Substitutions in a minibinder against a Eubacteriales Nudix hydrolase domain-containing protein

The binder covers a surface of strands, flanking loops and a short stretch of helix, where acidic side chains and histidines lie among hydrophobic patches. This surface belongs to a Nudix hydrolase domain-containing protein from Eubacteriales. All structures and binding outcomes here are computational predictions, and none comes from an assay.

Target sequence: MIINHFTATGIVFNSKKEILMVHHKKLNVWLPPGGHVEENELPDDAVLREIYEETGIKAKIISNKRNLELSGYRCRELETPFLVLLEDINEDKTHNHIDMIYLCEALNEEFVQQETEIQGIGWFSAERIKELETYENVVKVVYKAVEYINDI

Starting binder, a 64-residue helical design and the first baseline: DDDIDELIDEFLDAMDNGDASDEELEAMFDRLVSRSNPKSGAIWRLARHFAWYLDRRRRRRRRR

Here is the predicted structure of the unmutated complex.
């Protein structure tokens, strides 16, 4: 039996184009905020909720809609993730996460640490991201996000 | 490392079956962290999965 969970991760930029990272106590690494999409929760809502819960930062998703005219059809566009990654939890791929990665901008910069698993919160320039204790795949995702933001 | 892959599967099974206490799961997770490749993101995904499991358990206990 294959188990797939949806997760949402936020790459959050402030006005100086620094990236929001949270330091996880047990892992001793810096990571972007994120977590599971809960039952009956929209992924757009999940990423913003996780950012706020972990850091106290209110954010909005940087829009990537196609702007279809859907009035009268009982549907609406959600924000499109910047990336969608299939992440294997185990080697046999019986447990996986489908990580929906959103680009966001912060509406405030003052932190409120709300979770005991978080040891620290910070804003880091793209240059400083390479120097952080974090995983190589996180660096790759952040740099692709920085590249995208600089092109728009 | 084949050893860590077996430990990951045991941890996933322990969560899926629901028989392990929170303390037992924490001990298993701590062992996995200590043995994980520090440059690999695999343990991060497992940590996120474990956090989800614990939160679901807490919600069930509150409803009782």
């Amino acid at each position: 039996m294959i188990i797939n969970h949806f997760t949402a991760t936020g790459i959050v930029f402030n006005s100086k184009k620094e990236i929001l990272m949270v330091h996880h106590k047990k892992l001793n690494v810096w990571l972007p905020p994120g977590g599971h999409v809960e039952e009956n929760e929209l992924p757009d809502d999940a990423v913003l909720r996780e950012i706020y819960e972990e850091t106290g930062i209110k954010a909005k998703i940087i829009s990537n809609k196609r702007n279809l005219e859907l009035s009268g059809y009982r549907c609406r566009e959600l924000e499109t993730p910047f990336l969608v990654l299939l992440e294997d939890i185990n080697e046999d791929k019986t447990h996986n996460h489908i990580d929906m990665i959103y680009l966001c901008e912060a509406l405030n910069e003052e932190f409120v640490q709300q979770e005991t698993e978080i040891q620290g919160i910070g804003w880091f320039s793209a240059e400083r991201i390479k120097e952080l204790e974090t995983y190589e795949n996180v660096v790759k995702v952040v740099y692709k996000a920085v590249e995208y933001i600089n092109d728009i | 490392d084949d050893d860590i892959d077996e430990l990951i599967d045991e941890f996933l099974d322990a969560m899926d079956n629901g028989d392990a206490s929170d303390e037992e799961l924490e001990a298993m997770f701590d062992r996995l962290v200590s043995r994980s490749n520090p440059k690999s993101g695999a343990i991060w995904r497992l940590a996120r999965h474990f956090a989800w499991y614990l939160d679901r358990r807490r919600r069930r206990r509150r409803r009782r």

Trial 1 makes the substitution L12E in helix 1, where the leucine rests against target I89, N90 and H95. When it is introduced, the predicted complex is far weaker. The variant cannot be placed reliably on the target, probably because a charge is poorly tolerated at this packed position.

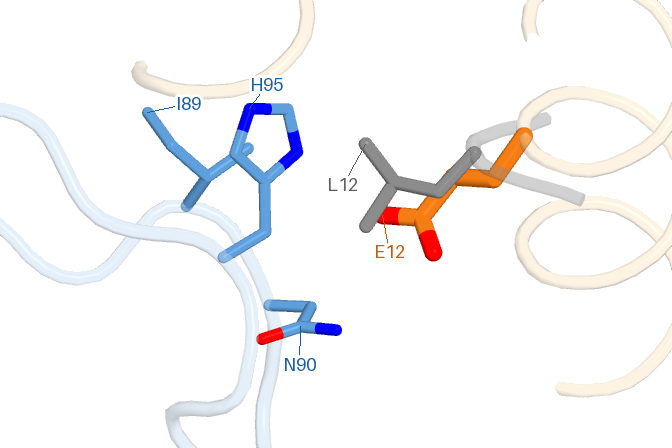
L12E beside target I89, N90 and H95, with the old side chain gray, the new one orange and target residues blue. In every panel, a dashed line is a polar contact in that particular model; only those that persist from model to model count as bonds in the text.

Trial 2 tests D9N/R45P. Binder D9 hydrogen-bonds to target N90 near the like-charged D92, and R45 in helix 3 contacts target E87 and I89. Compared with the baseline, the pair produces tighter predicted binding and is carried forward. N9 bonds to both N90 and D92, P45 retains E87, and binder K39 and L46 gain contacts with target E136 and I89, respectively. Relief of charge repulsion may contribute, but neither substitution is tested alone.

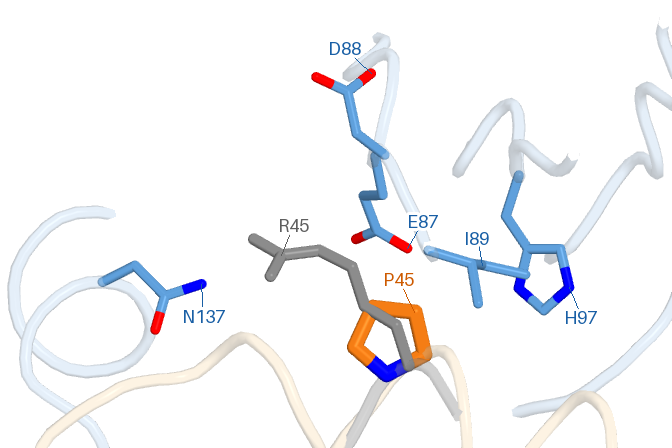
R45P with target E87, I89 and H97.

Trial 3 tests R48M/W52S in helix 3. R48 forms a salt bridge with target D99, hydrogen-bonds to T9 and lies against G34 and G35, while W52 covers target H5 and H36. Modelled binding moves sharply downward, and no reliable bound arrangement emerges. Losing the charged anchor, the aromatic surface or both could explain this.

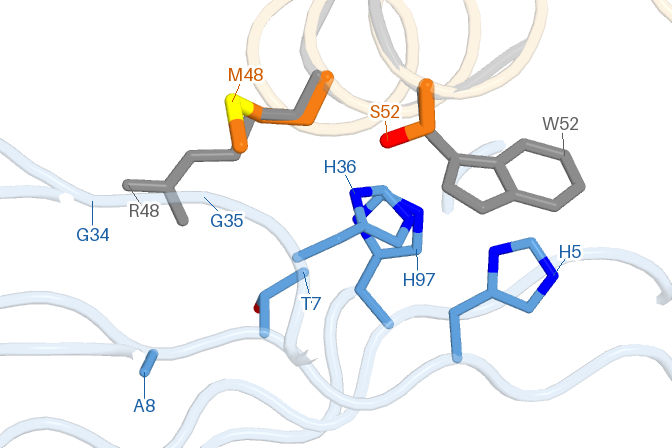
R48M/W52S laid onto the earlier design's pose, with target H5, G34, G35 and H36.

Trial 4 tests F50Y at a helix 3 position with no stable target contact. With this substitution the predicted complex is tighter, and the variant becomes the baseline. Y50 makes no stable contact either, although binder E26 now leans on target K26 and the binder G41 backbone bonds to target N137. The tyrosine's own contacts do not explain the gain.

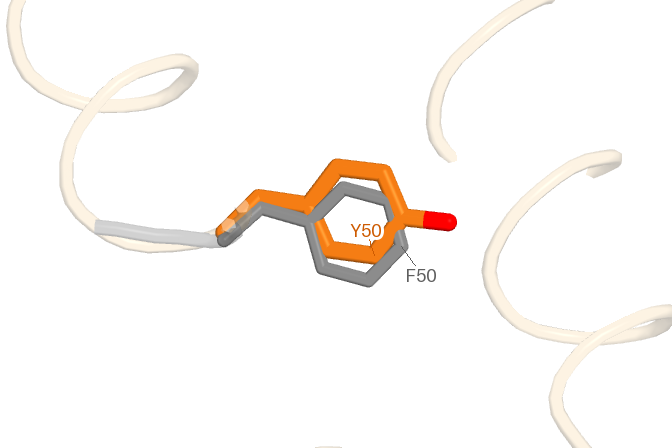
F50Y, with no target residue near enough to draw.

Trial 5 tests A42F/I43L/W44K in helix 3. A42 has no stable contact, I43 touches target L27 and Y135, and W44 sits among target L31, P32, Y135 and V138. The set produces tighter predicted binding and joins the baseline. F42 grazes target D88 and I89, L43 keeps Y135, and K44 keeps L31 while forming salt bridges with target E87 and D99. The backbone bonds from binder K39 and G41 disappear. Lysine plausibly suits a site with both nonpolar and acidic groups, but the credit belongs to the set as a whole.

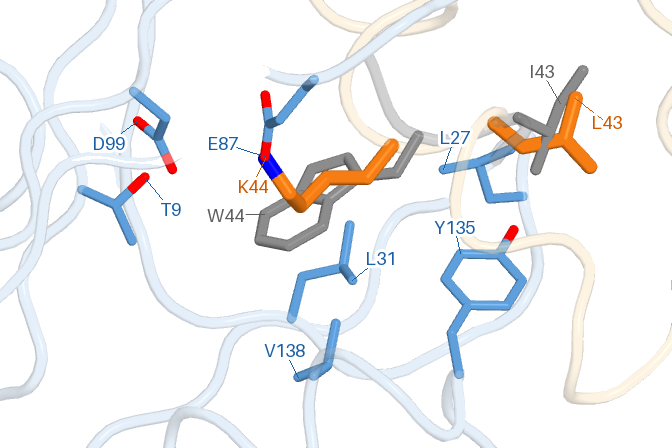
I43L/W44K with target L27, L31, E87, D99 and Y135.

Trial 6 tests G41P in helix 3, where glycine brushes target Y135 and N137. Computed binding moves downward from the baseline. Proline holds no stable contact, binder F29 and V33 leave target L27, and binder P38 loses its backbone bond to target E136. A rigid residue lacking an amide hydrogen may alter how this helix and the preceding loop sit.

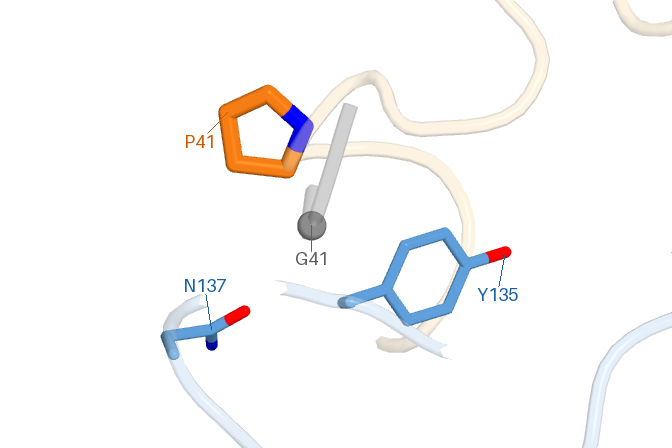
G41P with target Y135 and N137.

Trial 7 tests D5Q/G41P/P45S. Besides the glycine, this replaces D5, which bonds to the backbone of target E91, and P45, which contacts target E87, I89 and H97. The predicted complex is weaker than the baseline. Q5 keeps the backbone bond and S45 hydrogen-bonds to E87, but binder F29 and V33 again leave target L27. G41P could account for the decline by itself.

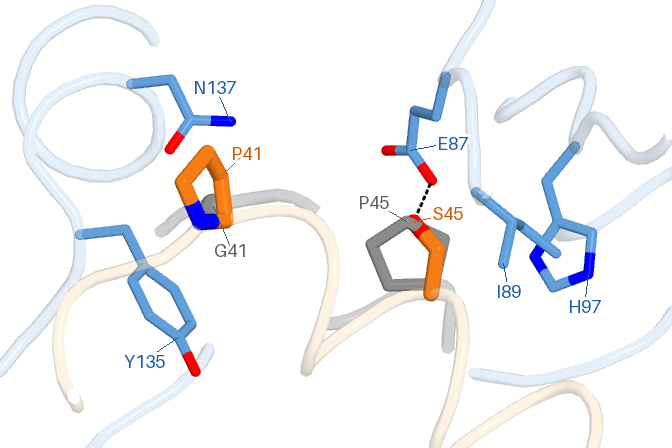
G41P/P45S with target E87, I89, H97, Y135 and N137.

Trial 8 tests S40D in the loop before helix 3, where serine only skims target Y135. It produces looser predicted binding than the baseline. D40 makes the same marginal contact, while binder P38 no longer rests against target E136, suggesting an indirect effect on the loop.

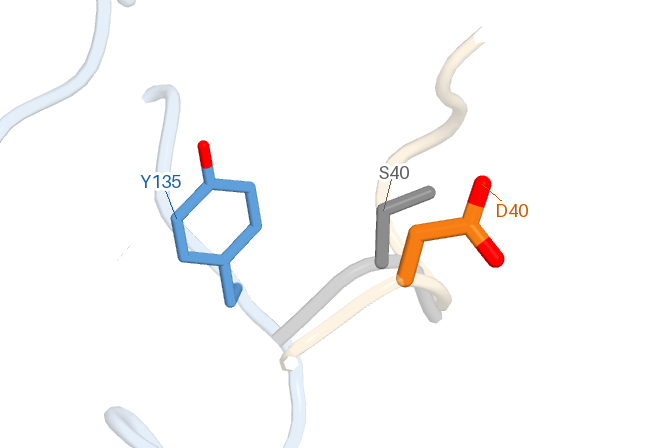
S40D with target Y135.

Trial 9 tests D16E/S40D, adding a change at the helix 1 aspartate that hydrogen-bonds to target H95. Modelled binding falls below the baseline. E16 keeps the bond and adds packing with H95, but binder P38 again loses its packing with target E136. The longer acid apparently does not offset S40D.

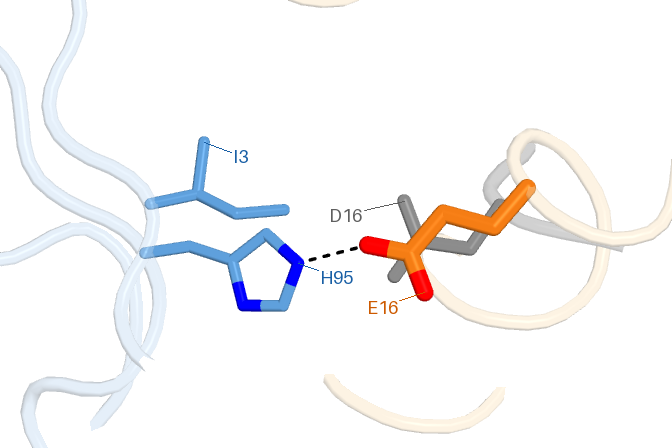
D16E with target I3 and H95.

Trial 10 tests D5Q alone. The aspartate bonds to the backbone of target E91 and lies near the negative charges of E91 and D92. When glutamine is introduced, the predicted complex is about as tight, and the baseline stands. Q5 keeps the bond without the charge, so repulsion here seems to cost little.

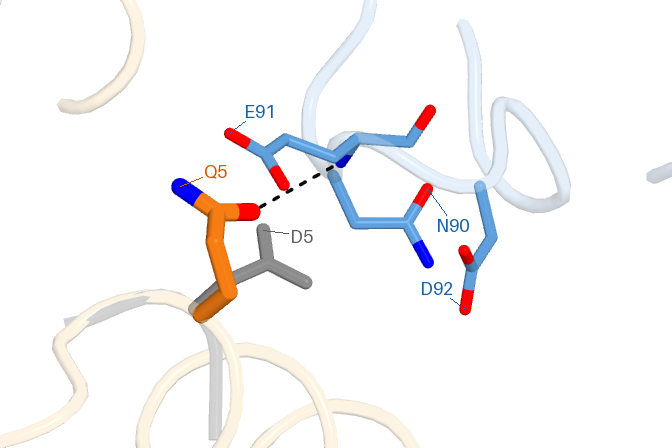
D5Q with target N90, E91 and D92.

Trial 11 tests A51E at a helix 3 alanine without a stable target contact. It produces roughly equivalent predicted binding and is not retained. E51 hydrogen-bonds to target H24 and touches target E117. The nearby like charge, or the cost of shedding water, may cancel the value of the new bond.

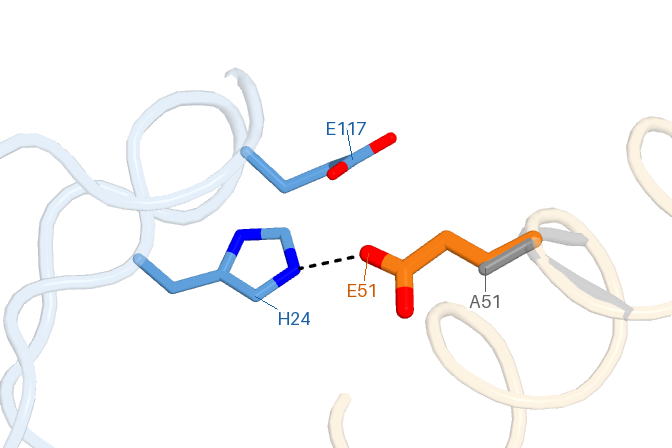
A51E with target H24 and E117.

Trial 12 tests F29D in helix 2, where the ring lies across target K26 and L27. Computed binding declines relative to the baseline. D29 touches L27 and bonds to its backbone, but the K26 contact is lost, as are distant contacts including the salt bridge from binder R48 to target D99. The ring probably helps seat the whole binder.

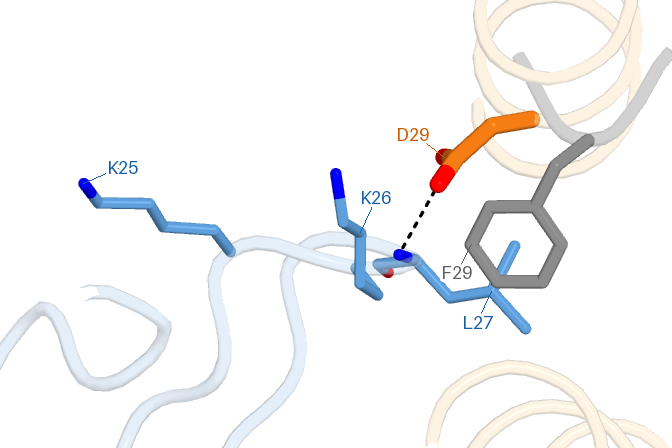
F29D with target K25, K26 and L27.

Trial 13 tests E6R/S40D/G41P. E6 in helix 1 has no stable contact, while S40 and G41 lightly touch target Y135. The predicted complex is weaker than the baseline. R6 finds no partner, and the losses include the backbone bond from binder P38 to target E136. The other two substitutions are each unfavorable alone, so the effect of E6R is unresolved.

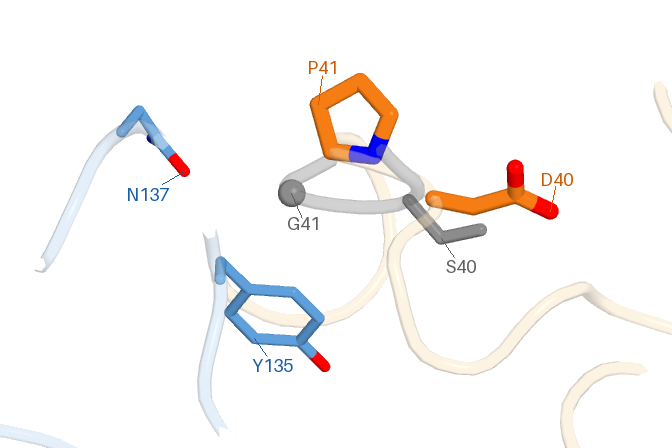
S40D/G41P with target Y135 and N137.

Trial 14 tests S40V at the serine that skims target Y135. It produces looser predicted binding than the baseline. V40 still grazes Y135, but binder P38 loses both its packing and its backbone bond with target E136. Since acidic and nonpolar replacements both do worse, the loop may depend on serine's small size or its hydroxyl.

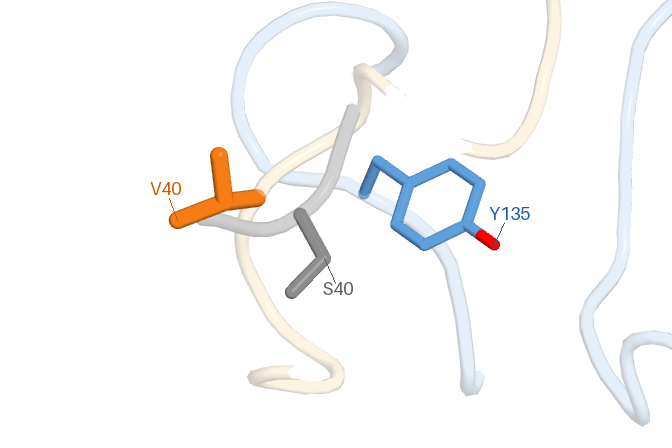
S40V with target Y135.

Trial 15 tests S40D/P45S, changing that serine along with the proline that contacts target E87, I89 and H97. Modelled binding moves downward from the baseline. S45 bonds to E87 and keeps the other two contacts, but binder P38 loses its packing with target E136 and binder R48 its salt bridge to target D99. S40D may suffice to explain the result.

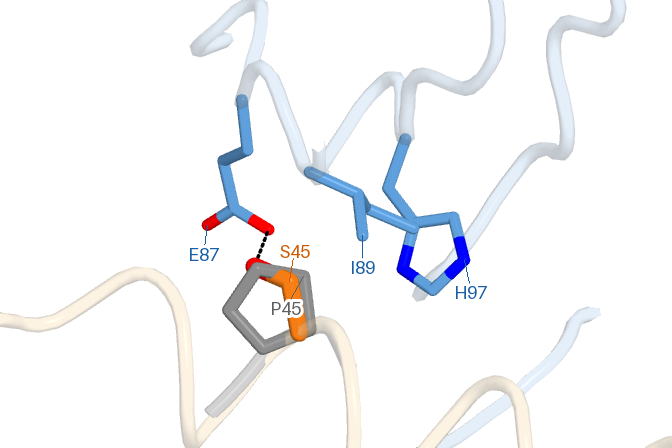
P45S with target E87, I89 and H97.

Trial 16 tests D5N/V33T. D5 bonds to the backbone of target E91, and V33 in helix 2 rests on target L27. With both introduced, the predicted complex is weaker than the baseline. N5 keeps its bond and adds one to target D92, whereas T33 has no stable contact. A polar group beside L27 is a plausible cause, though the two substitutions are not separated.

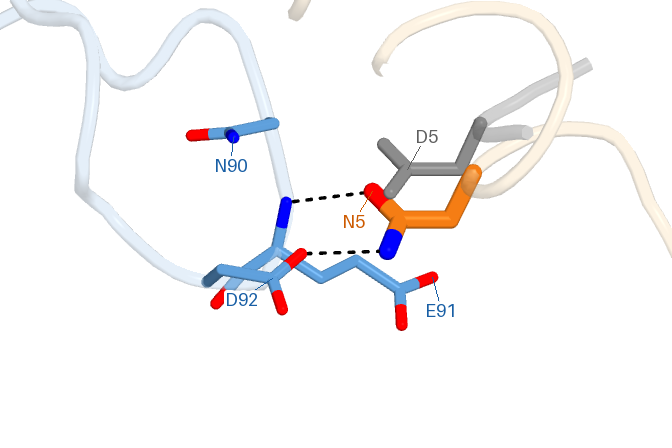
D5N with target N90, E91 and D92.

The best design is the baseline set in trial 5. It carries D9N/A42F/I43L/W44K/R45P/F50Y and is predicted to bind far better than the start, with a confidently modelled interface.

Final sequence: DDDIDELINEFLDAMDNGDASDEELEAMFDRLVSRSNPKSGFLKPLARHYAWYLDRRRRRRRRR

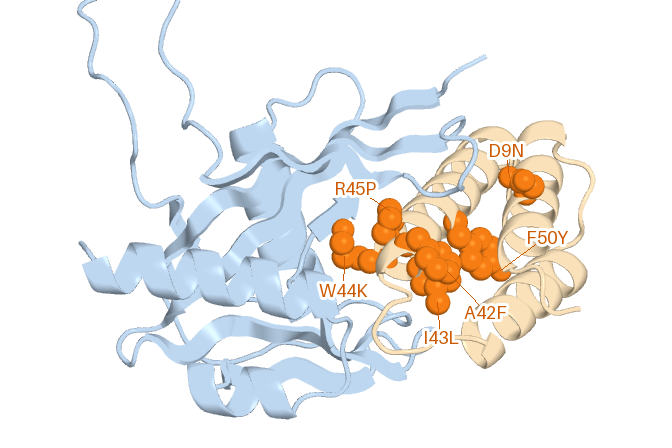
The final complex, with the target pale blue, the binder pale orange and side chains that differ from the start as orange spheres.

The predictions favor a binder that covers two hydrophobic patches: target I89 with binder I8, L12 and L46, and target L27 with binder F29, V33 and A47. Between them, they favor positive side chains at binder 44 and 48, facing the acidic site formed by target E87 and D99, with the rings of binder H49 and W52 against target histidines. The preferred design also offers a neutral amide at 9 to target N90 and a hydrogen-bonding acid at 16 to target H95, and has proline at 45. Support for these choices comes largely from contacts and combined substitutions, whereas single substitutions favor leucine at 12, phenylalanine at 29, serine at 40, glycine at 41 and tyrosine at 50. The changes to avoid are acids at 12 or 29, aspartate or valine at 40, and proline at 41. An added hydrogen bond is not, by itself, expected to tighten binding.